Nanobody mutations against a Streptomyces ACB domain-containing protein

Target sequence: MSVGLDNPEFAQAAENIKRLTDTPDTDTRLKLYAYFQQAIIGDASTHAPAGTLDFAAKAKWHAWNEVRGMDQSEATLKYIELAKAVLQR

Starting nanobody: QVQLVESGGGLVQAGGSLRLSCAASGFTSSPIVFYWYRQAPGKEREWVAAIPVERGTTRYADSVKGRFTISRDNAKNTVYLQMNSLKPEDTAVYYCNVAADSEDFLISMYWGQGTQVTVSA

Modelled complex:
Amino acid sequence: MSVGLDNPEFAQAAENIKRLTDTPDTDTRLKLYAYFQQAIIGDASTHAPAGTLDFAAKAKWHAWNEVRGMDQSEATLKYIELAKAVLQR
Amino acid sequence: QVQLVESGGGLVQAGGSLRLSCAASGFTSSPIVFYWYRQAPGKEREWVAAIPVERGTTRYADSVKGRFTISRDNAKNTVYLQMNSLKPEDTAVYYCNVAADSEDFLISMYWGQGTQVTVSA
Repeated sequence: MSVGLDNPEFAQAAENIKRLTDTPDTDTRLKLYAYFQQAIIGDASTHAPAGTLDFAAKAKWHAWNEVRGMDQSEATLKYIELAKAVLQR
Repeated sequence: QVQLVESGGGLVQAGGSLRLSCAASGFTSSPIVFYWYRQAPGKEREWVAAIPVERGTTRYADSVKGRFTISRDNAKNTVYLQMNSLKPEDTAVYYCNVAADSEDFLISMYWGQGTQVTVSA
């Protein structure tokens, strides 16, 4: 199975999500981010970002790290599933 | 704001080589991964190659493995596609694409306008 943007359904879902005028809540956006990164790259880095004031970067890393170990094909499907649920609101 | 400009396309005989470039500028956030896609007349756009910015391995479509190499120059924010052993089936418009992080935690996708590659028998 194709992973990440190699998958046309994943790629289309990502474009559709970005075009939303009524964006989902922060928790949902972080889950979409985490699945996207896991699908594209795999596991987060082993260390959280340094620096005490970059809260967005830390939130992104923590969300991504929570899906550590999920293979890229599963992350691809999870992204598509969540994106479809958001788009159907 | 974000601009992707492809160059390096042209007419080449089968067996020949071309090197495509994609110059990227205007980012306010971090690019995550760069892609090359291609679209032949009358066909759907298809993925060709991927290069992650930070970590990960380059990836290739089966039809181009061993012949094409994607690479990147961080200093110039430029992505390349070295295409060797070209075949008539490689004839297409080649597009650069980037997925980039944004402040709203949503991924933004940007496309270049494409560069034509024509491979004659």

The site on this ACB domain-containing protein comprised an N-terminal loop around Leu5 and Asp6 and a helical surface, where hydrophobic Phe36, Ile40 and Ile41 accompanied basic Lys18, Arg29 and Lys60. Numbering is sequential along each chain, not an antibody scheme.

All structures and binding changes were computed from predicted interfaces, not measured. Each trial mutated the running best, initially the starting nanobody, and mutations were carried forward only where stated.

Trial 1. S102Q and L106G changed CDR3, where Ser102 made a backbone hydrogen bond to target Lys60 and Leu106 packed against target Ile17 and Arg29. The model said the pair greatly weakened the interface. No reliable pose emerged. Glycine may have removed a hydrophobic anchor, or glutamine crowded the loop.

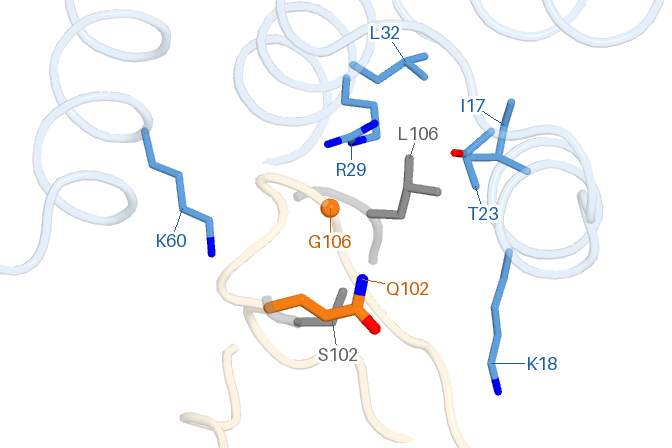
S102Q and L106G near target Ile17, Lys18, Arg29 and Lys60, with old side chains gray, new ones orange and target residues blue. Throughout, dashed lines are the polar contacts of just the one model drawn; a bond that most other predictions lack is treated as absent in the text.

Trial 2. R55L replaced a CDR2 arginine that lay against target Ile41 and hydrogen-bonded to the backbone of target Asp43. The prediction was a loss for binding. Leucine only grazed Ile41, although binder Met109 gained contact with target Ala14. The missing hydrogen bond probably mattered, since leucine's side chain has no donor.

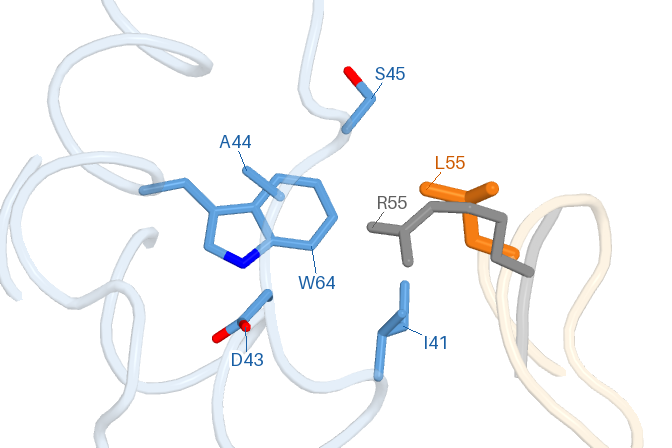
R55L with target Ile41, Asp43 and Trp64.

Trial 3. P52A changed a CDR2 proline without steady target contact, and M109F a CDR3 methionine resting on target Leu5 and Glu15. Relative to the running best, the pair was likely beneficial for binding, and both were kept. Phe109 packed against target Ala14 and Glu15, while Ala52 brushed target Ile40. Binder Glu54 and Arg55 gained contacts with target Ile41, though binder Tyr35 and Ala99 lost packing. The ring may have covered the helix better, or alanine may have let CDR2 settle.

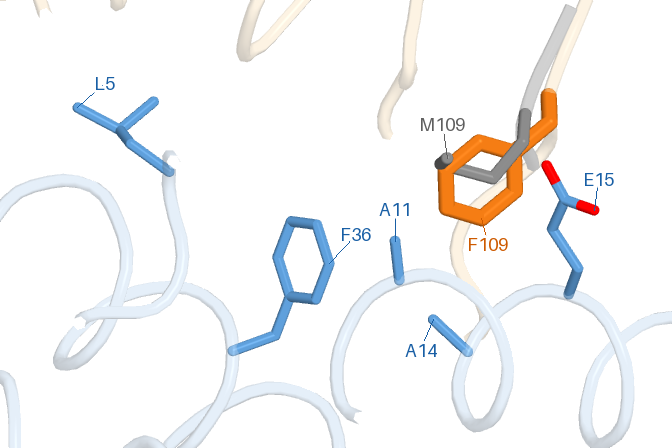
M109F with target Leu5, Ala14, Glu15 and Phe36.

Trial 4. F34Y added a hydroxyl to a CDR1 residue with no steady target contact. Tighter binding was computed, and Tyr34 joined the running best. It made no steady contact either, so the contacts did not explain the gain.

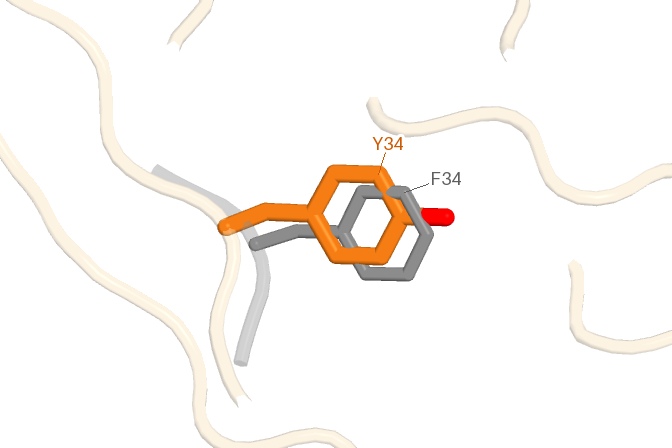
F34Y, with no target residue close enough to draw.

Trial 5. E54L and R55F changed two CDR2 residues lying against target Ile41, with Arg55 also hydrogen-bonded to its backbone. Together they pushed predicted binding sharply downward. Both replacements still touched Ile41, but the hydrogen bond was gone. As with R55L, hydrophobic contact seemed a poor substitute for a donor, although E54L may have contributed.

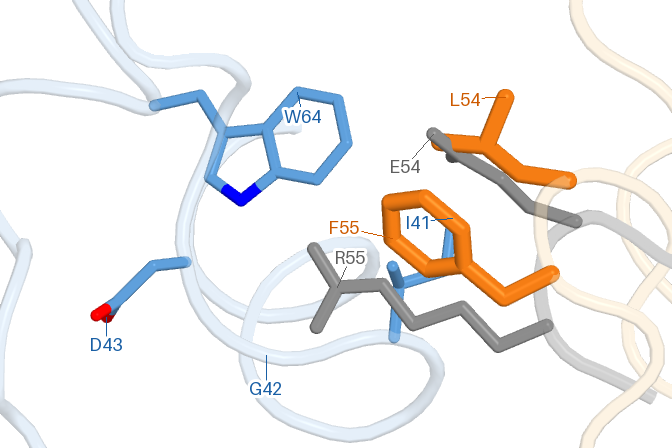
E54L and R55F with target Ile41, Asp43 and Trp64.

Trial 6. S102T added a methyl group to the CDR3 serine whose backbone bonded to target Lys60. Against the running best, it greatly lowered predicted affinity. That bond survived, but binder Leu106 lost target Ile17, and binder Ser108 lost its hydrogen bond to target Lys18. A branched side chain may have distorted a loop with little spare room.

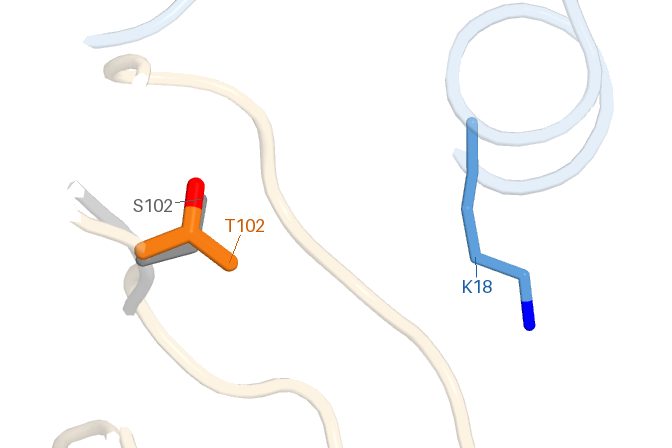
S102T with target Lys18.

Trial 7. I32V shortened a CDR1 isoleucine that sat against target Phe36. According to the model, this weakened the interface. Valine still reached Phe36, but with one carbon fewer it probably filled the space less well.

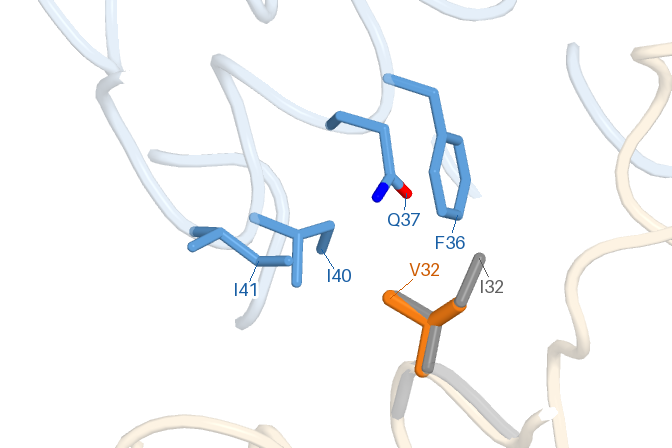
I32V with target Phe36, Gln37 and Ile40.

Trial 8. D101Q removed the charge from a CDR3 aspartate salt-bridged to target Lys60. It was predicted to be a large loss for binding. Glutamine only skimmed target Tyr33 and Lys60, the pose shifted, and CDR2 lost contacts with target Leu5 and Ile41. New contacts formed elsewhere, but the salt bridge had apparently helped position the nanobody.

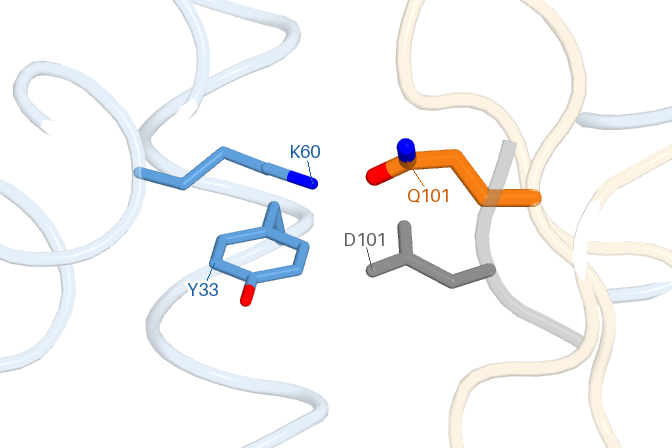
D101Q with target Tyr33 and Lys60.

Trial 9. V33D changed a CDR1 valine packed against target Leu5 and Ile40, and T58I a CDR2 threonine at the fringe of Leu5. The pair was likely very detrimental to binding. No dependable pose was found. Burying a carboxylate between hydrophobic side chains was a plausible cause, though neither mutation was tried alone.

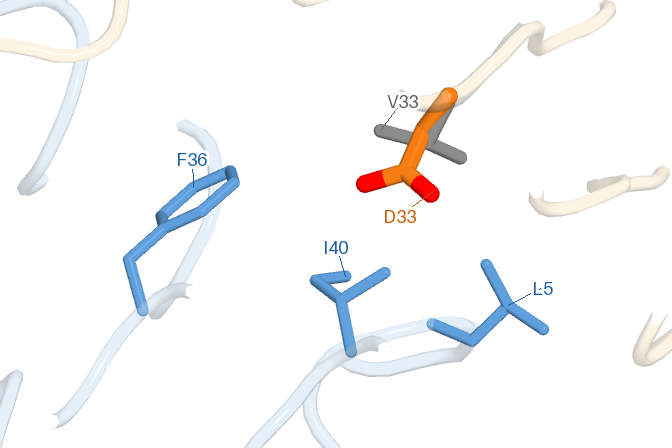
V33D, laid onto the earlier design's pose, with target Leu5, Phe36 and Ile40.

Trial 10. R59I replaced a CDR2 arginine that lay along target Leu5 and Asp6 and formed a salt bridge with the latter. Far weaker binding was computed, without a trustworthy pose. Isoleucine cannot pair with Asp6, which suggested that the charge helped secure the target's N-terminal loop.

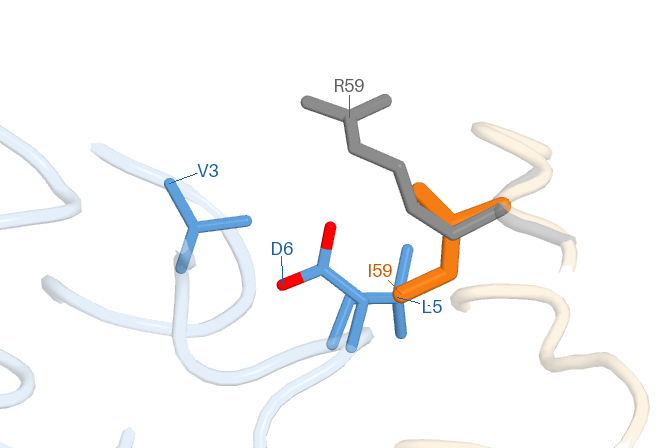
R59I, laid onto the earlier design's pose, with target Val3, Leu5 and Asp6.

Trial 11. I32Y put an aromatic ring in place of the CDR1 isoleucine against target Phe36. It drove predicted binding steeply downward. Tyrosine touched target Phe36 and Gln37, but binder Ser102 lost its backbone bond to target Lys60. The ring may have displaced CDR3; taken with valine, this suggested a space sized for isoleucine.

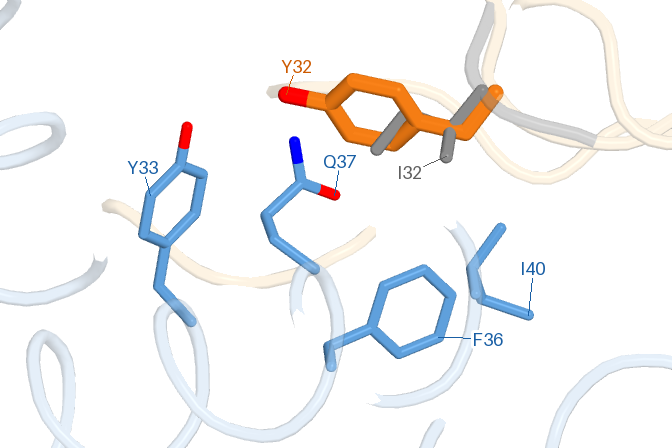
I32Y with target Tyr33, Phe36 and Gln37.

Trial 12. Y35D changed a CDR1 tyrosine lightly touching target Gly4, Leu5, Ala11 and Ile40. F105Y changed a CDR3 phenylalanine nestled among target Thr26, Arg29, Leu30, Ala56 and Lys60. Compared with the running best, the pair greatly reduced predicted affinity. Tyr105 kept the same partners, while Asp35 contacted Leu5. Binder Val33, Ala50 and Ala52 all lost Leu5, so the new charge may have disrupted that hydrophobic cluster, though the added hydroxyl could also have cost something.

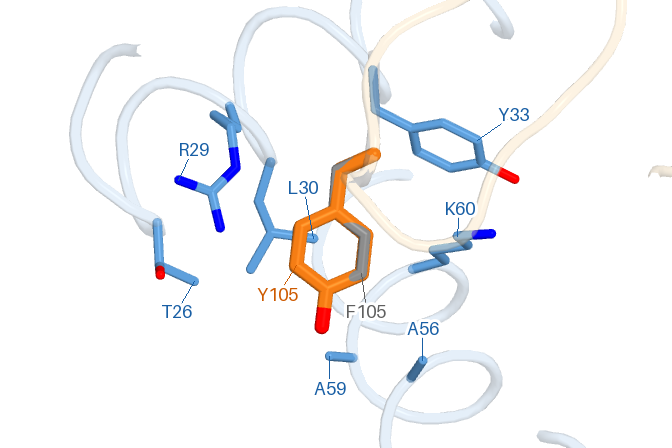
F105Y with target Thr26, Arg29, Leu30, Ala56 and Lys60.

Trial 13. D101S replaced the CDR3 aspartate paired with target Lys60. The model indicated a much weaker interface. Serine hydrogen-bonded to Lys60, but CDR2 lost packing against target Leu5 and Asp6. With both neutral replacements faring badly, the negative charge itself appeared important.

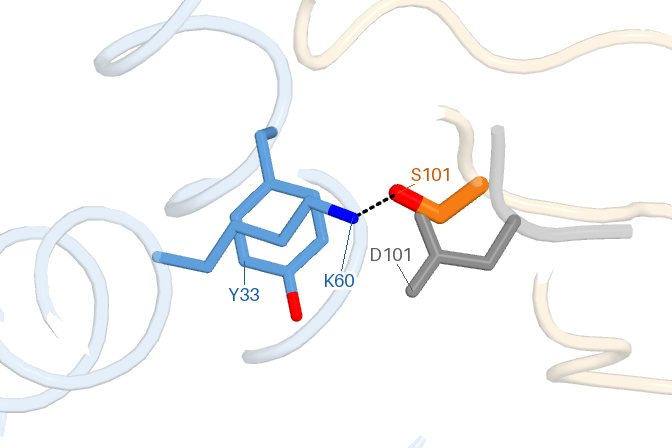
D101S with target Tyr33 and Lys60.

Trial 14. I107R replaced a CDR3 isoleucine resting on target Phe36. The prediction was a heavy loss for binding, and no convincing pose remained. A long, positively charged side chain probably suited neither this aromatic patch nor a site already rich in basic residues.

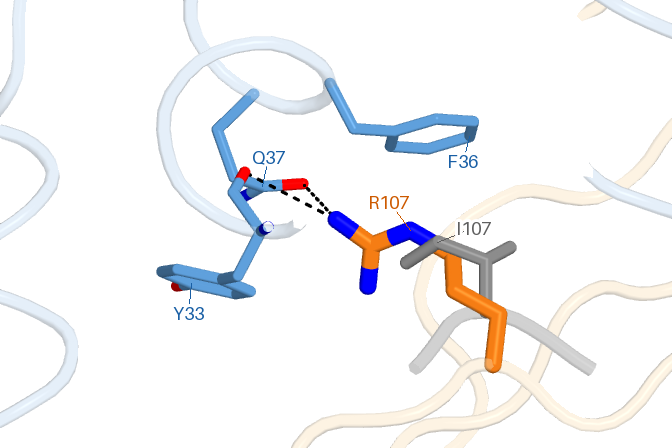
I107R with target Tyr33, Phe36 and Gln37.

Trial 15. I107P changed the same isoleucine against target Phe36. It was likely beneficial for binding and entered the running best. Proline kept that contact. Binder Ser102 and the backbone of Leu106 gained hydrogen bonds to target Lys18, and Leu106 traded packing on Lys18 for target Leu32, while binder Phe105 lost target Thr26. Proline may have held CDR3 in a favorable shape while remaining nonpolar.

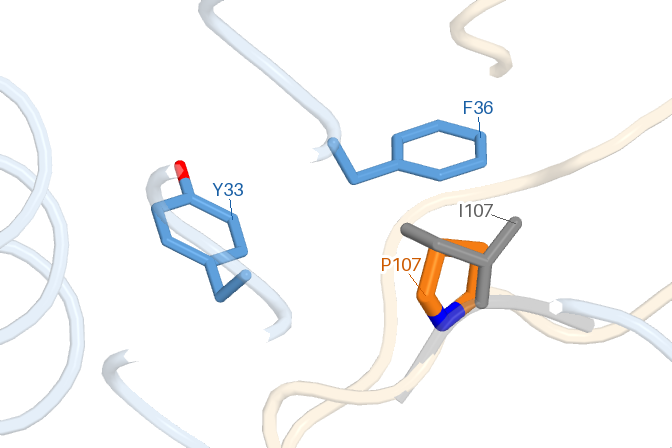
I107P with target Tyr33 and Phe36.

Trial 16. D104E lengthened a CDR3 aspartate with a salt bridge to target Lys18 and a backbone hydrogen bond to target Arg29. F105V shrank its neighbor, which packed against target Arg29, Leu30, Ala56 and Lys60. Much weaker binding was computed. Glu104 kept only the salt bridge, Val105 exchanged Ala56 for target Tyr33, and binder Ser102 lost Lys18. Either an underfilled pocket or a displaced loop could have been responsible.

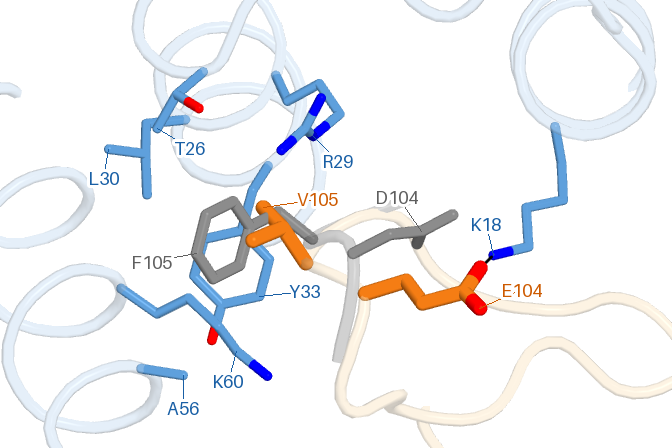
D104E and F105V with target Lys18, Arg29, Leu30, Ala56 and Lys60.

Trial 17. I32W enlarged the CDR1 residue against target Phe36, and F109M restored methionine where the CDR3 ring covered target Ala14 and Glu15. The pair sent predicted binding far downward. Trp32 spread over target Tyr33, Phe36 and Gln37, while Met109 made only glancing contacts. Binder Ser102, Leu106 and Ser108 all lost hydrogen bonds to target Lys18. Bulk at position 32 may again have disturbed CDR3, but the lost Phe109 ring could have shared the blame.

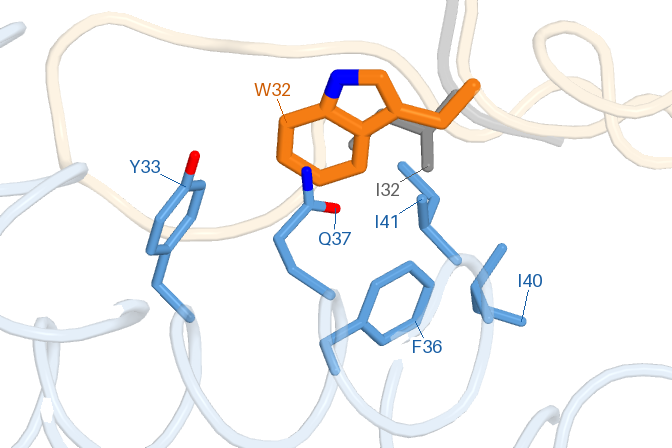
I32W with target Tyr33, Phe36 and Gln37.

Trial 18. A50V enlarged a CDR2 alanine against target Leu5, and F109Y added a hydroxyl to the CDR3 ring on target Ala14 and Glu15. Predicted affinity fell far below that of the running best. Tyr109 kept its partners and added target Phe36, but Val50 had no steady contact, and binder Val33 and Ala52 also lost Leu5. Valine may have crowded Leu5 out, although its effect was not isolated.

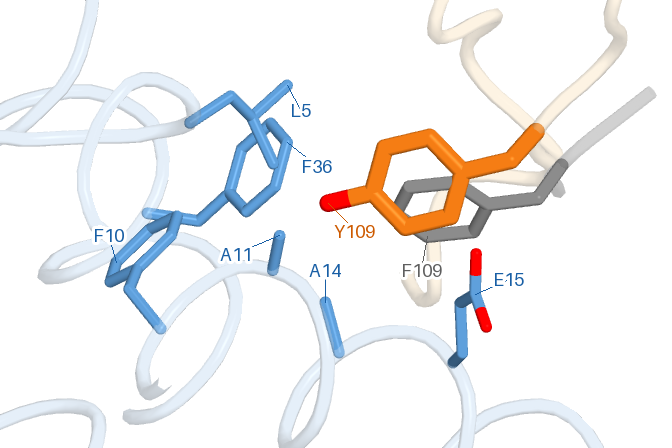
F109Y with target Ala14, Glu15 and Phe36.

The best design came from trial 15 and carried F34Y, P52A, I107P and M109F. It was predicted to bind far better than the start, with a confidently modelled interface.

Final nanobody: QVQLVESGGGLVQAGGSLRLSCAASGFTSSPIVYYWYRQAPGKEREWVAAIAVERGTTRYADSVKGRFTISRDNAKNTVYLQMNSLKPEDTAVYYCNVAADSEDFLPSFYWGQGTQVTVSA

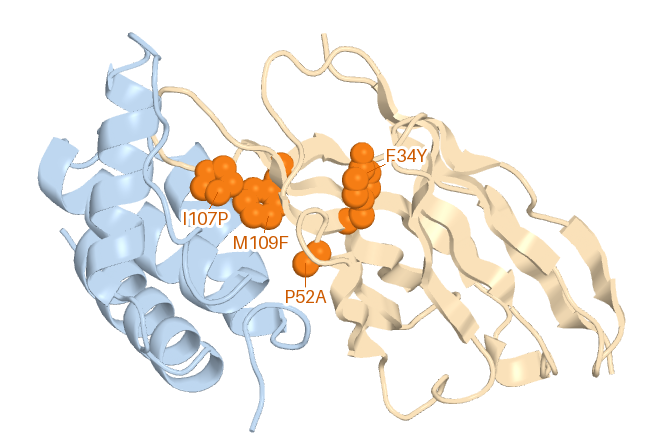
The final complex, with the target pale blue, the binder pale orange and side chains that differ from the start as orange spheres.

The predictions favored a binder that answered the target's charges: Asp101 for target Lys60, Asp104 for target Lys18, and Arg59 for target Asp6. They also favored Arg55 as a donor to the backbone of target Ile41 and Asp43. In CDR3, small Ser102 and rigid Pro107 supported hydrogen bonding around target Lys18.

The preferred hydrophobic contacts were closely sized. Binder Ile32 and Pro107 met target Phe36, and binder Val33, Ala50 and Ala52 surrounded target Leu5. Binder Phe105 lay among target Arg29, Leu30, Ala56 and Lys60, Leu106 on target Ile17 and Leu32, and Phe109 on target Ala14 and Glu15, although these three were changed only in paired mutations. Binder Tyr34 was favored without a contact to explain it.

The predictions argued against neutralizing binder positions 55, 59 or 101, enlarging 102, resizing 32, or placing charges against target Phe36 and, less certainly, the side chain of target Leu5.